Interviewer: One residue stands out at this site: a histidine in one of the target's helices, flat, polar and able to carry a positive charge. What might an antibody offer it? The target is a DUF732 domain-containing protein from Mycobacterium, and its sequence is: MSTAGVLSAPLAEADQADDAFIATLEQHGLIVTDTSAFIAMGRAACGRLDKGQTPVAAALSVARDSDLSPHEAGYFIASSINSYCPQHKNLLPRH

Interviewer: The starting antibody, heavy-chain variable domain then light, is: VH: QVQLQQWGAGLLKPSETLSLTCGVYGESISNHFWSWVRQPPGKRLEWIGEIHHLGNILYHPSLKSRVTISLDMSKNQFSLNLTSVTAADTAVYFCARIDMRHRHALDPWGQGTLVTVSS VL: DIQMTQSPSFVSASVGDRVTITCRASQGIKTFLAWYQQKPGKAPKLVIYAASNLQSGVPSRFSGSGSGTEFTLTISSLQPEDFATYYCQHAHDVYSFGQGTKLEIK

This is the structural model for those sequences.
């Protein structure tokens, strides 16, 4: 790839967001068994929310399709919103 | 080591609101999920609900309409409100930390507060 | 809602005995299972997490096993401080506790 600088900038930003997402999950004690799979699931969760799925429904889908518990999946969706689709933050319960 | 201390009024009349607070010492409340559990006299432990600073809240379905759990990040505390109490709400109430690394086991626990609802 | 059933409800045993307590879940809970020890007037203490992992500071005579729906807590050689009530708890979806097993000195 002769234009590495151009490709590196978009990849560096994506890597940075992905690294921060994984670090947040691990900081809170969620066991990340496959980093790339968890990143893909987190980004896919935002796609589901974009299409109108509720955070609860998205969490249940994650729990069904992974080794996560419903509790872990709920936290996973909240973290995914915070990392990848902050426009959906209003869908989270207020504290 | 992380320690939880709890406080609040222990004697209520029917229809009043139960209000308890749990102070977290030795770590930031943002690091974990936090829970309330109760134990009626001579009975098993009953989980009430949980909260996380990102706004994740979950309540036991049987209590959902009456319970509110809140976080106060500036004081490093979380609280329990249970409205419209009856004698059935008489119990020792505990706060506890939920640890995801331990598959959501509860550790440590607060010292417990006996709440009695008069008849 | 997942029901947790402990057996036995009561054990009378002597110092040095081996005791096994069983917990059964009405549905599969993988390894989202913990065991707690509670003495009168005190908060519960975590003994075993994730079905089989010993909590820090708990003596090695305690062990846990199982997955899915059947779980056990074993104390290999009872000590005087082990007489208490023991509860299992699942954390798979909402939390639910077993009814407890009271372990008393014979």
């Amino acid at each position: 790839m002769s234009t590495a600088g151009v490709l590196s900038a978009p990849l560096a930003e994506a890597d940075q967001a992905d690294d921060a997402f994984i670090a947040t999950l691990e900081q809170h004690g969620l066991i990340v068994t496959d980093t790339s799979a968890f990143i893909a699931m987190g980004r896919a969760a935002c796609g589901r929310l974009d299409k109108g799925q509720t955070p609860v429904a998205a969490a249940l889908s994650v729990a069904r399709d992974s080794d996560l518990s419903p509790h872990e999946a709920g936290y996973f969706i909240a973290s995914s919103i915070n990392s990848y689709c902050p426009q959906h933050k209003n869908l989270l319960p207020r504290h | 080591q992380v320690q939880l201390q709890q406080w609040g009024a222990g004697l209520l009349k029917p229809s009043e609101t139960l209000s308890l607070t749990c102070g977290v010492y030795g770590e930031s409340i943002s690091n974990h999920f936090w829970s309330w559990v109760r134990q009626p006299p001579g009975k098993r432990l009953e989980w009430i609900g949980e909260i996380h600073h990102l706004g994740n809240i979950l309540y036991h379905p049987s209590l959902k309409s009456r319970v509110t759990i809140s976080l106060d990040m500036s004081k490093n505390q979380f609280s329990l409100n249970l409205t419209s109490v009856t004698a059935a709400d008489t119990a020792v109430y505990f706060c506890a930390r939920i640890d995801m690394r331990h598959r959501h086991a509860l550790d440590p626990w607060g010292q417990g507060t006996l709440v009695t609802v008069s008849s | 809602d997942i029901q947790m059933t402990q057996s036995p409800s009561f054990v009378s045993a002597s110092v040095g005995d081996r005791v096994t307590i069983t917990c059964r879940a009405s549905q599969g809970i993988k390894t989202f299972l913990a065991w707690y020890q509670q003495k009168p007037g005190k908060a519960p203490k975590l003994v075993i997490y994730a079905a089989s992992n010993l909590q820090s500071g708990v003596p090695s005579r305690f062990s846990g096993s199982g997955s899915g729906t059947e779980f056990t807590l074993t104390i290999s050689s009872l000590q005087p401080e082990d007489f208490a009530t023991y509860y299992c708890q699942h954390a798979h979806d909402v939390y639910s506790f077993g009814q407890g097993t009271k372990l008393e000195i014979k």

Designer: That histidine is H71. I write target residues bare and mark the binder's with H: or L: for heavy or light chain, counting straight along each chain. The structures and the changes in binding all come from a prediction model's view of the interface; nothing here is measured in a lab.

Interviewer: The first step combines three substitutions: H:I57→V in the second heavy loop, L:F32→W in the first light loop and L:D93→P in the third. What binding outcome do you expect relative to the parent sequence?

Designer: Likely impaired, so the starting antibody remains the parent sequence. Neither version has a pose the model trusts, so there are no contacts to explain the result. The step trims an aliphatic side chain, enlarges an aromatic one and swaps an acid for a rigid proline, and nothing separates their effects.

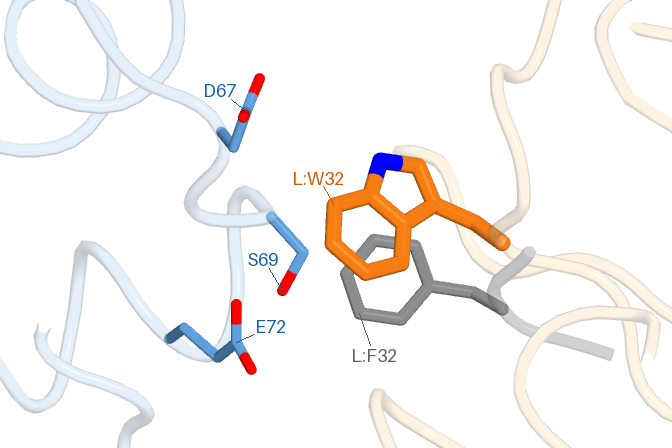
Close-up of L:F32→W, with the old side chain in gray, the new one in orange and the target's D67, S69 and E72 in blue. Each close-up shows one of several predicted models, with close polar atoms joined by dashes; some don't hold up in repeat predictions, and the text doesn't count them.

Interviewer: Next, H:L54→E alone, in the second heavy loop. Does predicted binding to the target drop?

Designer: Yes, it drops, and the parent sequence is unchanged. A greasy side chain becomes a charged one, but with no reliable pose before or after, I can't say what either one meets on the target.

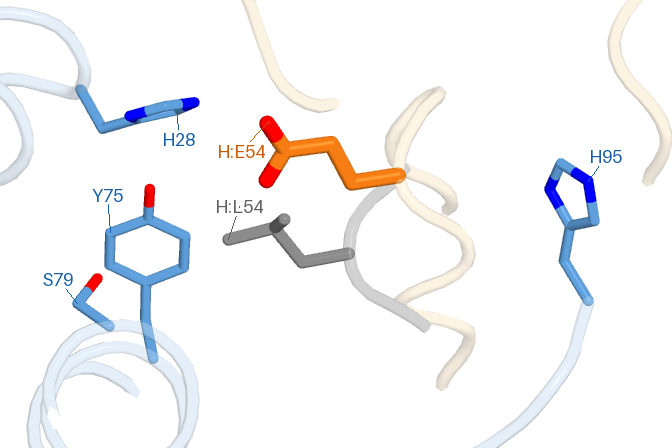
Close-up of H:L54→E, with the target's H28, Y75, S79 and H95.

Interviewer: The same loop then takes H:H52→Q and H:G55→F together. What would you expect them to do to the strength of binding?

Designer: Probably nothing, so neither is carried forward. A trustworthy pose does appear, though. The backbones of H:Q52 and H:F55 both hydrogen-bond to the target's H95, and the new phenylalanine ring rests against G74. Those contacts look reasonable, yet the prediction gives them no net benefit.

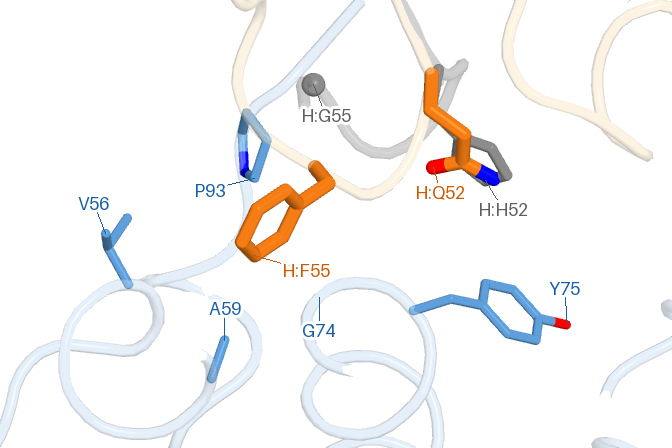
Close-up of H:G55→F and H:H52→Q, the old binder laid onto the new pose, with the target's V56, A59, G74, Y75 and P93.

Interviewer: Now H:G55→V, paired with L:H92→Y in the third light loop. Tighter, looser or the same?

Designer: Tighter, by the model's estimate, and both substitutions enter the parent sequence. H:V55 lies against Y75, while its backbone hydrogen-bonds to H95. On the light chain, L:Y92 sets its ring against S69 and P70 and makes a backbone hydrogen bond to S69. A plausible reason is that both positions now offer nonpolar surface to the target, but the step doesn't show which one matters more.

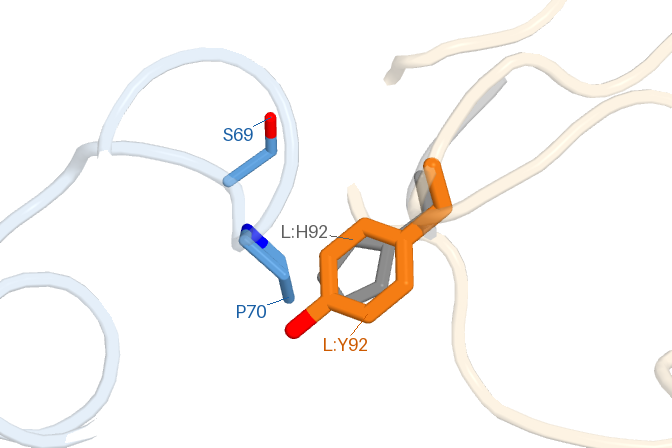
Close-up of L:H92→Y, with the target's S69 and P70.

Interviewer: The third heavy loop comes next, with H:H104→D on its own. Does it represent an improvement in binding?

Designer: Yes, a predicted improvement, and it becomes part of the parent sequence. The old histidine only stacks against the target's H71. The aspartate stays against H71 and adds hydrogen bonds to both H71 and S69. My inference is that an acid suits a histidine better than a second histidine does, since it can pair with the ring's polar edge and with any positive charge there. Nearby, H:M100 now leans on H71 and E72.

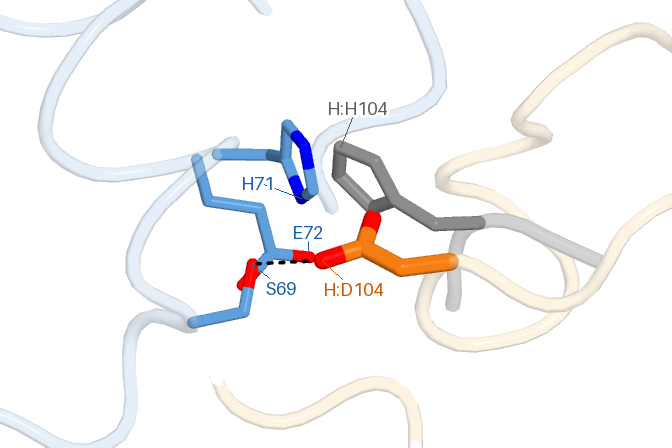
Close-up of H:H104→D, with the target's S69, H71 and E72.

Interviewer: Then three heavy-chain substitutions at once: H:V55→A, H:R103→S and H:D104→Y. What outcome do you expect?

Designer: Likely impaired, and by a large margin, so all three are dropped. In the parent sequence, H:R103 forms a salt bridge with E72 and reaches the backbone of D67; the serine holds nothing consistently. H:A55 keeps only slight contact with A78 and P93, where the valine rested on G74 and Y75. H:Y104 lies along H71 and E72 but loses the aspartate's hydrogen bonds. The lost charge pairing is a likely contributor, though the three can't be told apart.

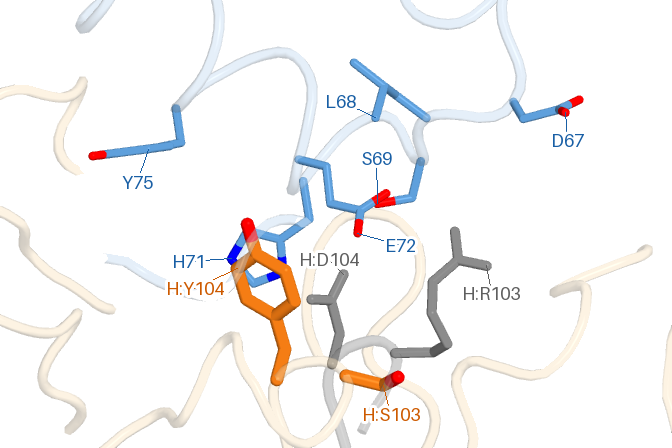
Close-up of H:D104→Y and H:R103→S, with the target's D67, L68, S69, H71, E72 and Y75.

Interviewer: The next pair is H:E50→G, in the second heavy loop, and L:Y95→F, in the third light loop. Does predicted binding drop?

Designer: Yes, it drops, and the parent sequence stands. H:E50 hydrogen-bonds to H71 and lies against it; glycine has no side chain to do either. L:F95 still rests on H71 just as the tyrosine does. That makes the lost glutamate the likelier cause, but this is an inference, because the two changes arrive together.

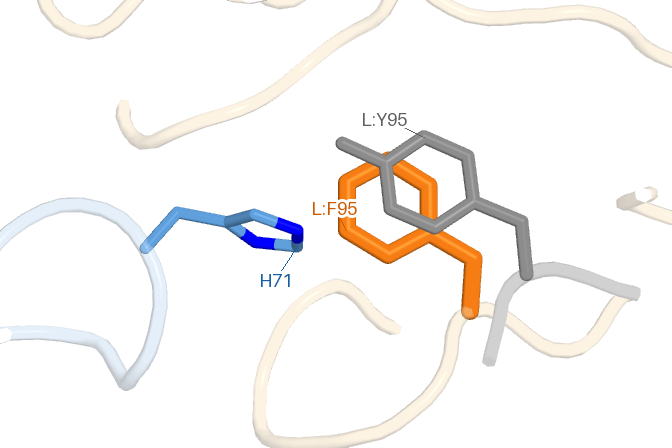
Close-up of L:Y95→F, with the target's H71.

Interviewer: Three more: H:H53→F in the second heavy loop, H:I98→P in the third, and L:A91→P in the third light loop. What would you expect them to do to the strength of binding?

Designer: Probably strengthen it, and all three join the parent sequence. H:H53 only grazes P93 and H95, whereas H:F53 lies against H95 and bonds to it through its backbone. H:P98 settles on H71, which the isoleucine hardly meets. L:P91 reaches P70, where the alanine has no lasting contact. Each new side chain adds nonpolar contact, which may be the common thread, but no single one can claim the gain.

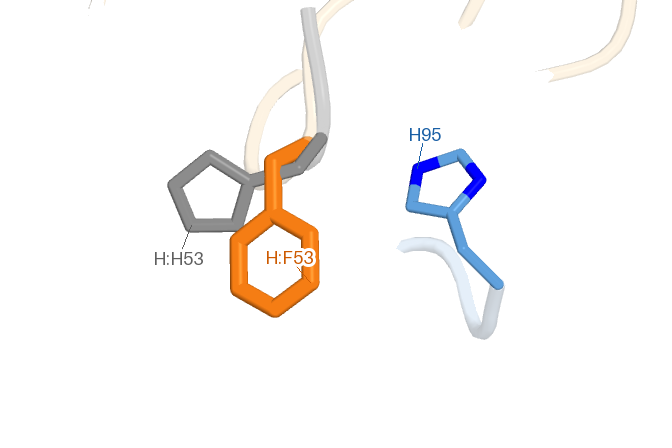
Close-up of H:H53→F, with the target's H95.

Interviewer: H:L54→E returns, this time on the current parent sequence. Tighter, looser or the same?

Designer: Tighter, as predicted, and this time it is kept. The same substitution looks harmful on the starting antibody, so its value depends on what surrounds it. The contacts don't explain the gain well: the leucine sits against A78 and L92, while the glutamate makes only light contact with several residues, among them N82 and H95. Elsewhere H:M100 gains L30 and L:K30 gains R64, but H:F33 lets go of Y75.

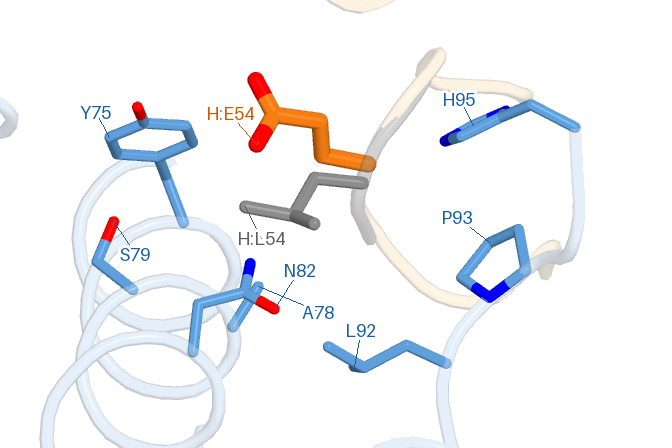
Close-up of H:L54→E, with the target's Y75, A78, S79, N82, L92, P93 and H95.

Interviewer: Next come H:F53→L, H:D104→V and L:F32→L together. Is that an improvement?

Designer: No; predicted binding is neither better nor worse, and the parent sequence keeps its phenylalanines and its aspartate. This is a surprise, because the local contacts thin out. H:L53 only brushes P93 and H95, H:V104 keeps its place against H71 without the hydrogen bonds, and L:L32 has little left of the phenylalanine's contact with S69. The whole pose shifts, however, and H:E54 now hydrogen-bonds to N82. New contacts may offset the lost ones, so the aspartate looks helpful rather than indispensable.

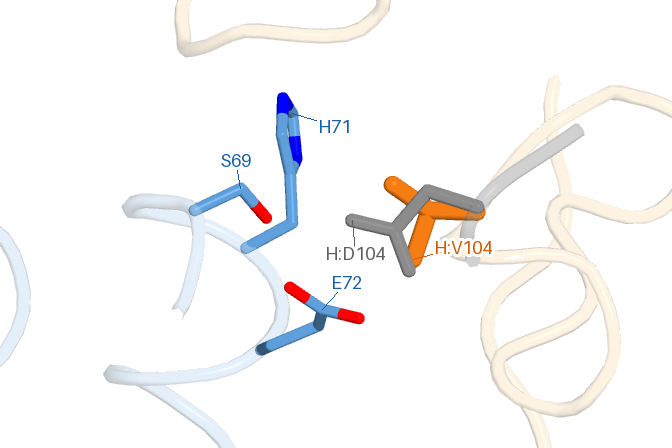
Close-up of H:D104→V, the old binder laid onto the new pose, with the target's S69, H71 and E72.

Interviewer: Now H:N56→M in the second heavy loop, with H:P98→S in the third. What outcome do you expect?

Designer: Likely impaired, so neither is carried forward. H:N56 rests on P55 and its side chain hydrogen-bonds to the backbone of L91; the methionine leans on V56 instead. H:S98 trades the proline's nonpolar contact with H71 for a hydrogen bond to it. Each substitution swaps one kind of contact for another, and the contacts don't settle which swap costs more.

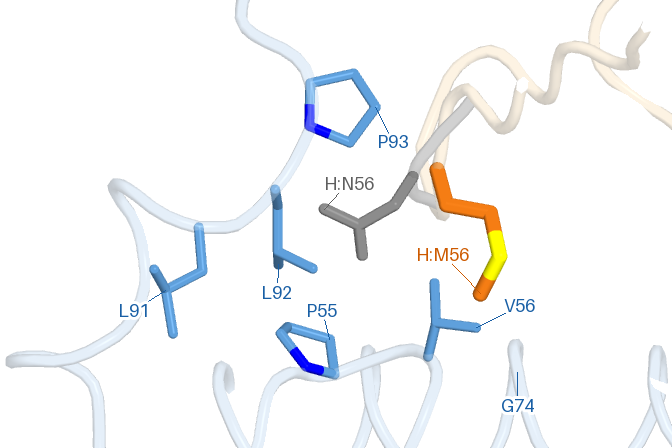
Close-up of H:N56→M, with the target's P55, V56, G74, L91, L92 and P93.

Interviewer: A single light-chain substitution follows, L:Y92→N in the third loop. Does predicted binding drop?

Designer: Yes, it drops a long way, and the tyrosine stays. In the parent sequence its ring lies against P70; the asparagine scarcely reaches that proline. A small polar side chain is a poor replacement for an aromatic ring on a nonpolar surface, which is the likeliest reason. The loss also spreads: L:K30 gives up its contacts with R64, and H:M100 comes away from L30.

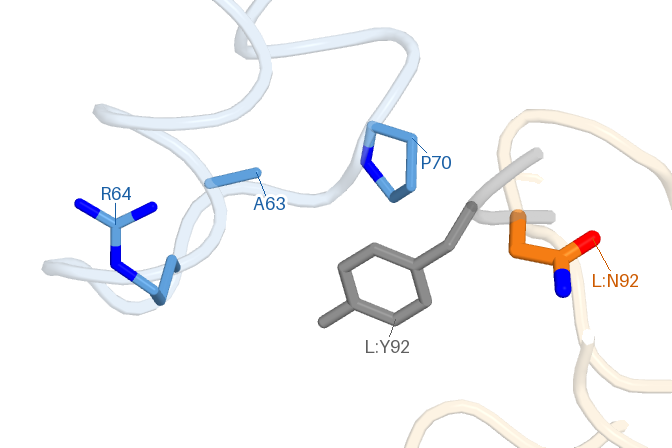
Close-up of L:Y92→N, with the target's A63, R64 and P70.

Interviewer: Three substitutions again: H:E50→H in the second heavy loop, H:M100→Q in the third, and L:F32→Q in the first light loop. What would you expect them to do to the strength of binding?

Designer: Probably weaken it, and severely; the parent sequence is unchanged. The model no longer settles on a pose it trusts, so only the old contacts can be read. H:E50 hydrogen-bonds to H71, H:M100 spreads over H28, L30, H71 and E72, and L:F32 rests on S69. The step replaces an acid with a histidine and two nonpolar side chains with polar ones. Losing that acid and that nonpolar surface together could well be the problem, but the blame can't be divided.

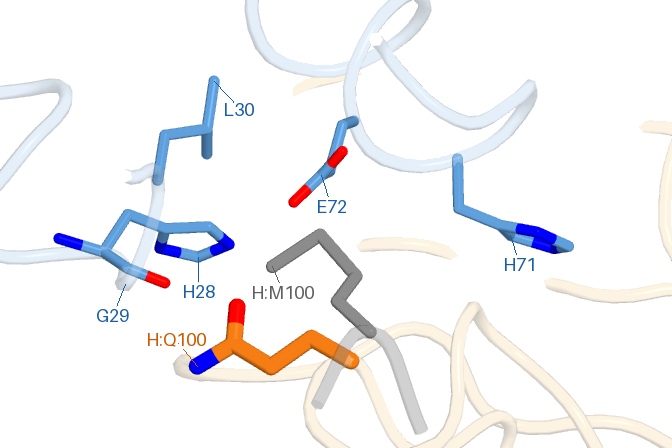
Close-up of H:M100→Q, the variant laid onto the earlier design's pose, with the target's H28, G29, L30, H71 and E72.

Interviewer: Back to the second heavy loop for H:V55→I alone. Tighter, looser or the same?

Designer: Looser, according to the prediction, so the valine remains. The isoleucine rests on G74 and Y75 exactly as the valine does, so its own contacts don't account for the loss. Around it, H:N31 and H:H52 move their hydrogen bonds from H28 to Y75. The extra carbon may be slightly too bulky here, but that is a tentative reading.

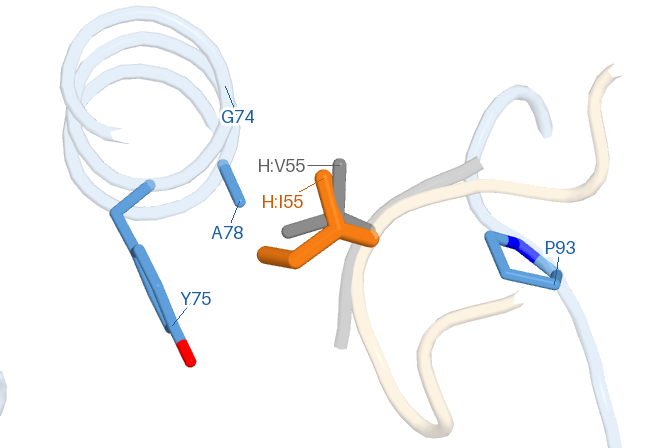
Close-up of H:V55→I, with the target's G74, Y75, A78 and P93.

Interviewer: And L:I29→V, in the first light loop: is it an improvement?

Designer: No; predicted binding is neither better nor worse, and the isoleucine stays. Neither side chain has a lasting contact with the target, and the two are similar in size and greasiness, so a flat result is unsurprising.

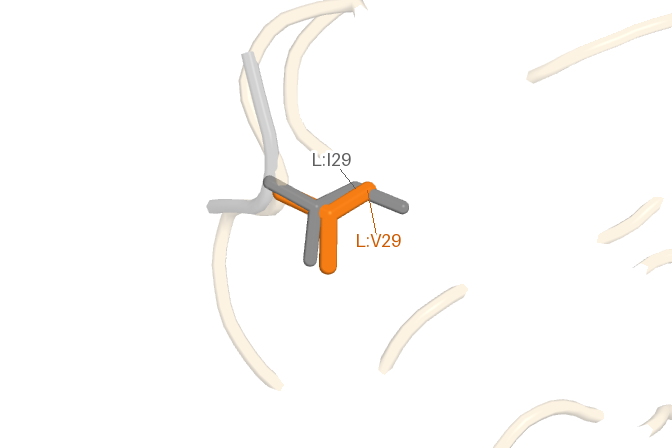
Close-up of L:I29→V, where no target residue is close enough to be drawn.

Interviewer: The next step joins H:N56→T, H:D104→S and L:P91→L. What outcome do you expect?

Designer: Likely impaired, and none of the three is kept. H:S104 holds its hydrogen bond to H71 but loses the one to S69. H:T56 touches the target only lightly, and L:L91 no longer rests on P70. Serine is polar but lacks the aspartate's charge, which may contribute, though the other two changes cloud the picture.

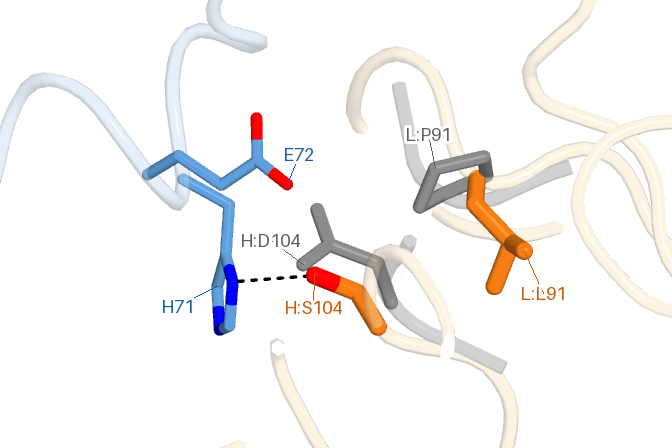
Close-up of H:D104→S and L:P91→L, the old binder laid onto the new pose, with the target's H71 and E72.

Interviewer: Then H:N56→G by itself. Does predicted binding drop?

Designer: No, it holds steady, and the asparagine stays in the parent sequence. The glycine loses the contact with P55 and the hydrogen bond to the backbone of L91, keeping only a slight touch on P93. Those asparagine contacts therefore seem to add little, and their loss alone is a weak explanation for the earlier methionine and threonine results.

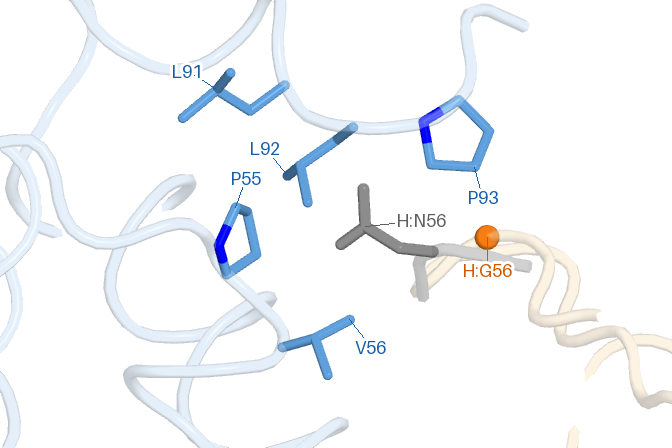
Close-up of H:N56→G, with the target's P55, V56, L91, L92 and P93.

Interviewer: That is the last step. Which sequence comes out on top?

Designer: The parent sequence set by the second H:L54→E step. It carries H:F53, H:E54, H:V55, H:P98, H:D104, L:P91 and L:Y92, is predicted to bind far better than the starting antibody, and has an interface the model is confident in. Its sequence is: VH: QVQLQQWGAGLLKPSETLSLTCGVYGESISNHFWSWVRQPPGKRLEWIGEIHFEVNILYHPSLKSRVTISLDMSKNQFSLNLTSVTAADTAVYFCARPDMRHRDALDPWGQGTLVTVSS VL: DIQMTQSPSFVSASVGDRVTITCRASQGIKTFLAWYQQKPGKAPKLVIYAASNLQSGVPSRFSGSGSGTEFTLTISSLQPEDFATYYCQHPYDVYSFGQGTKLEIK

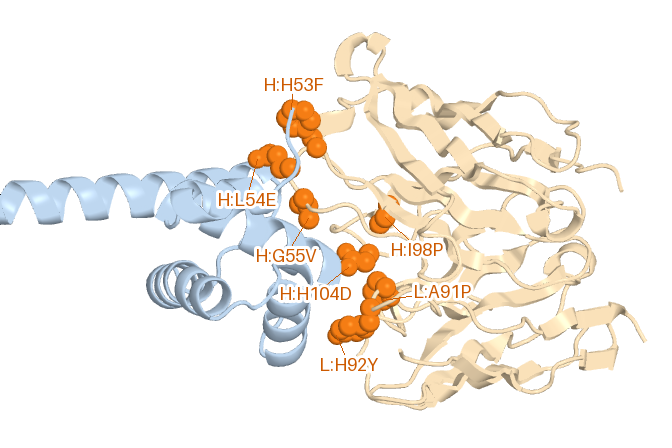
The whole final complex, target in pale blue and binder in pale orange, with the side chains that differ from the start as orange spheres.

Interviewer: So what does this target want from a binder?

Designer: The predictions favor acids and nonpolar side chains around H71. H:D104 is the better-supported acid, since it beats histidine on its own, although valine holds level in a combined step. H:E50 also bonds to H71, and both steps that remove it lose, always with other changes alongside.

On the light chain, position 92 favors an aromatic ring against P70; the tyrosine-to-asparagine loss is the clearest single result here. L:P91 adds nonpolar contact with the same proline, but is only ever tested in company.

Beside G74 and Y75, position H:55 favors valine. Isoleucine alone does worse, and alanine appears only in a losing combination. H:M100 supplies broad nonpolar contact, and H:R103 pairs its positive charge with E72; each is replaced only once, in a combination that fares far worse. H:F53 against H95 is favored less firmly, since leucine appears in a combination that breaks even.

Position H:56 tolerates glycine, and L:29 tolerates valine. What the predictions advise against is putting small polar side chains where a ring or nonpolar surface meets the target, and stripping out the charges that face H71 and E72. H:E54 adds a caution: a substitution that fails on one parent sequence can succeed on another, so it is worth trying again once the surroundings change.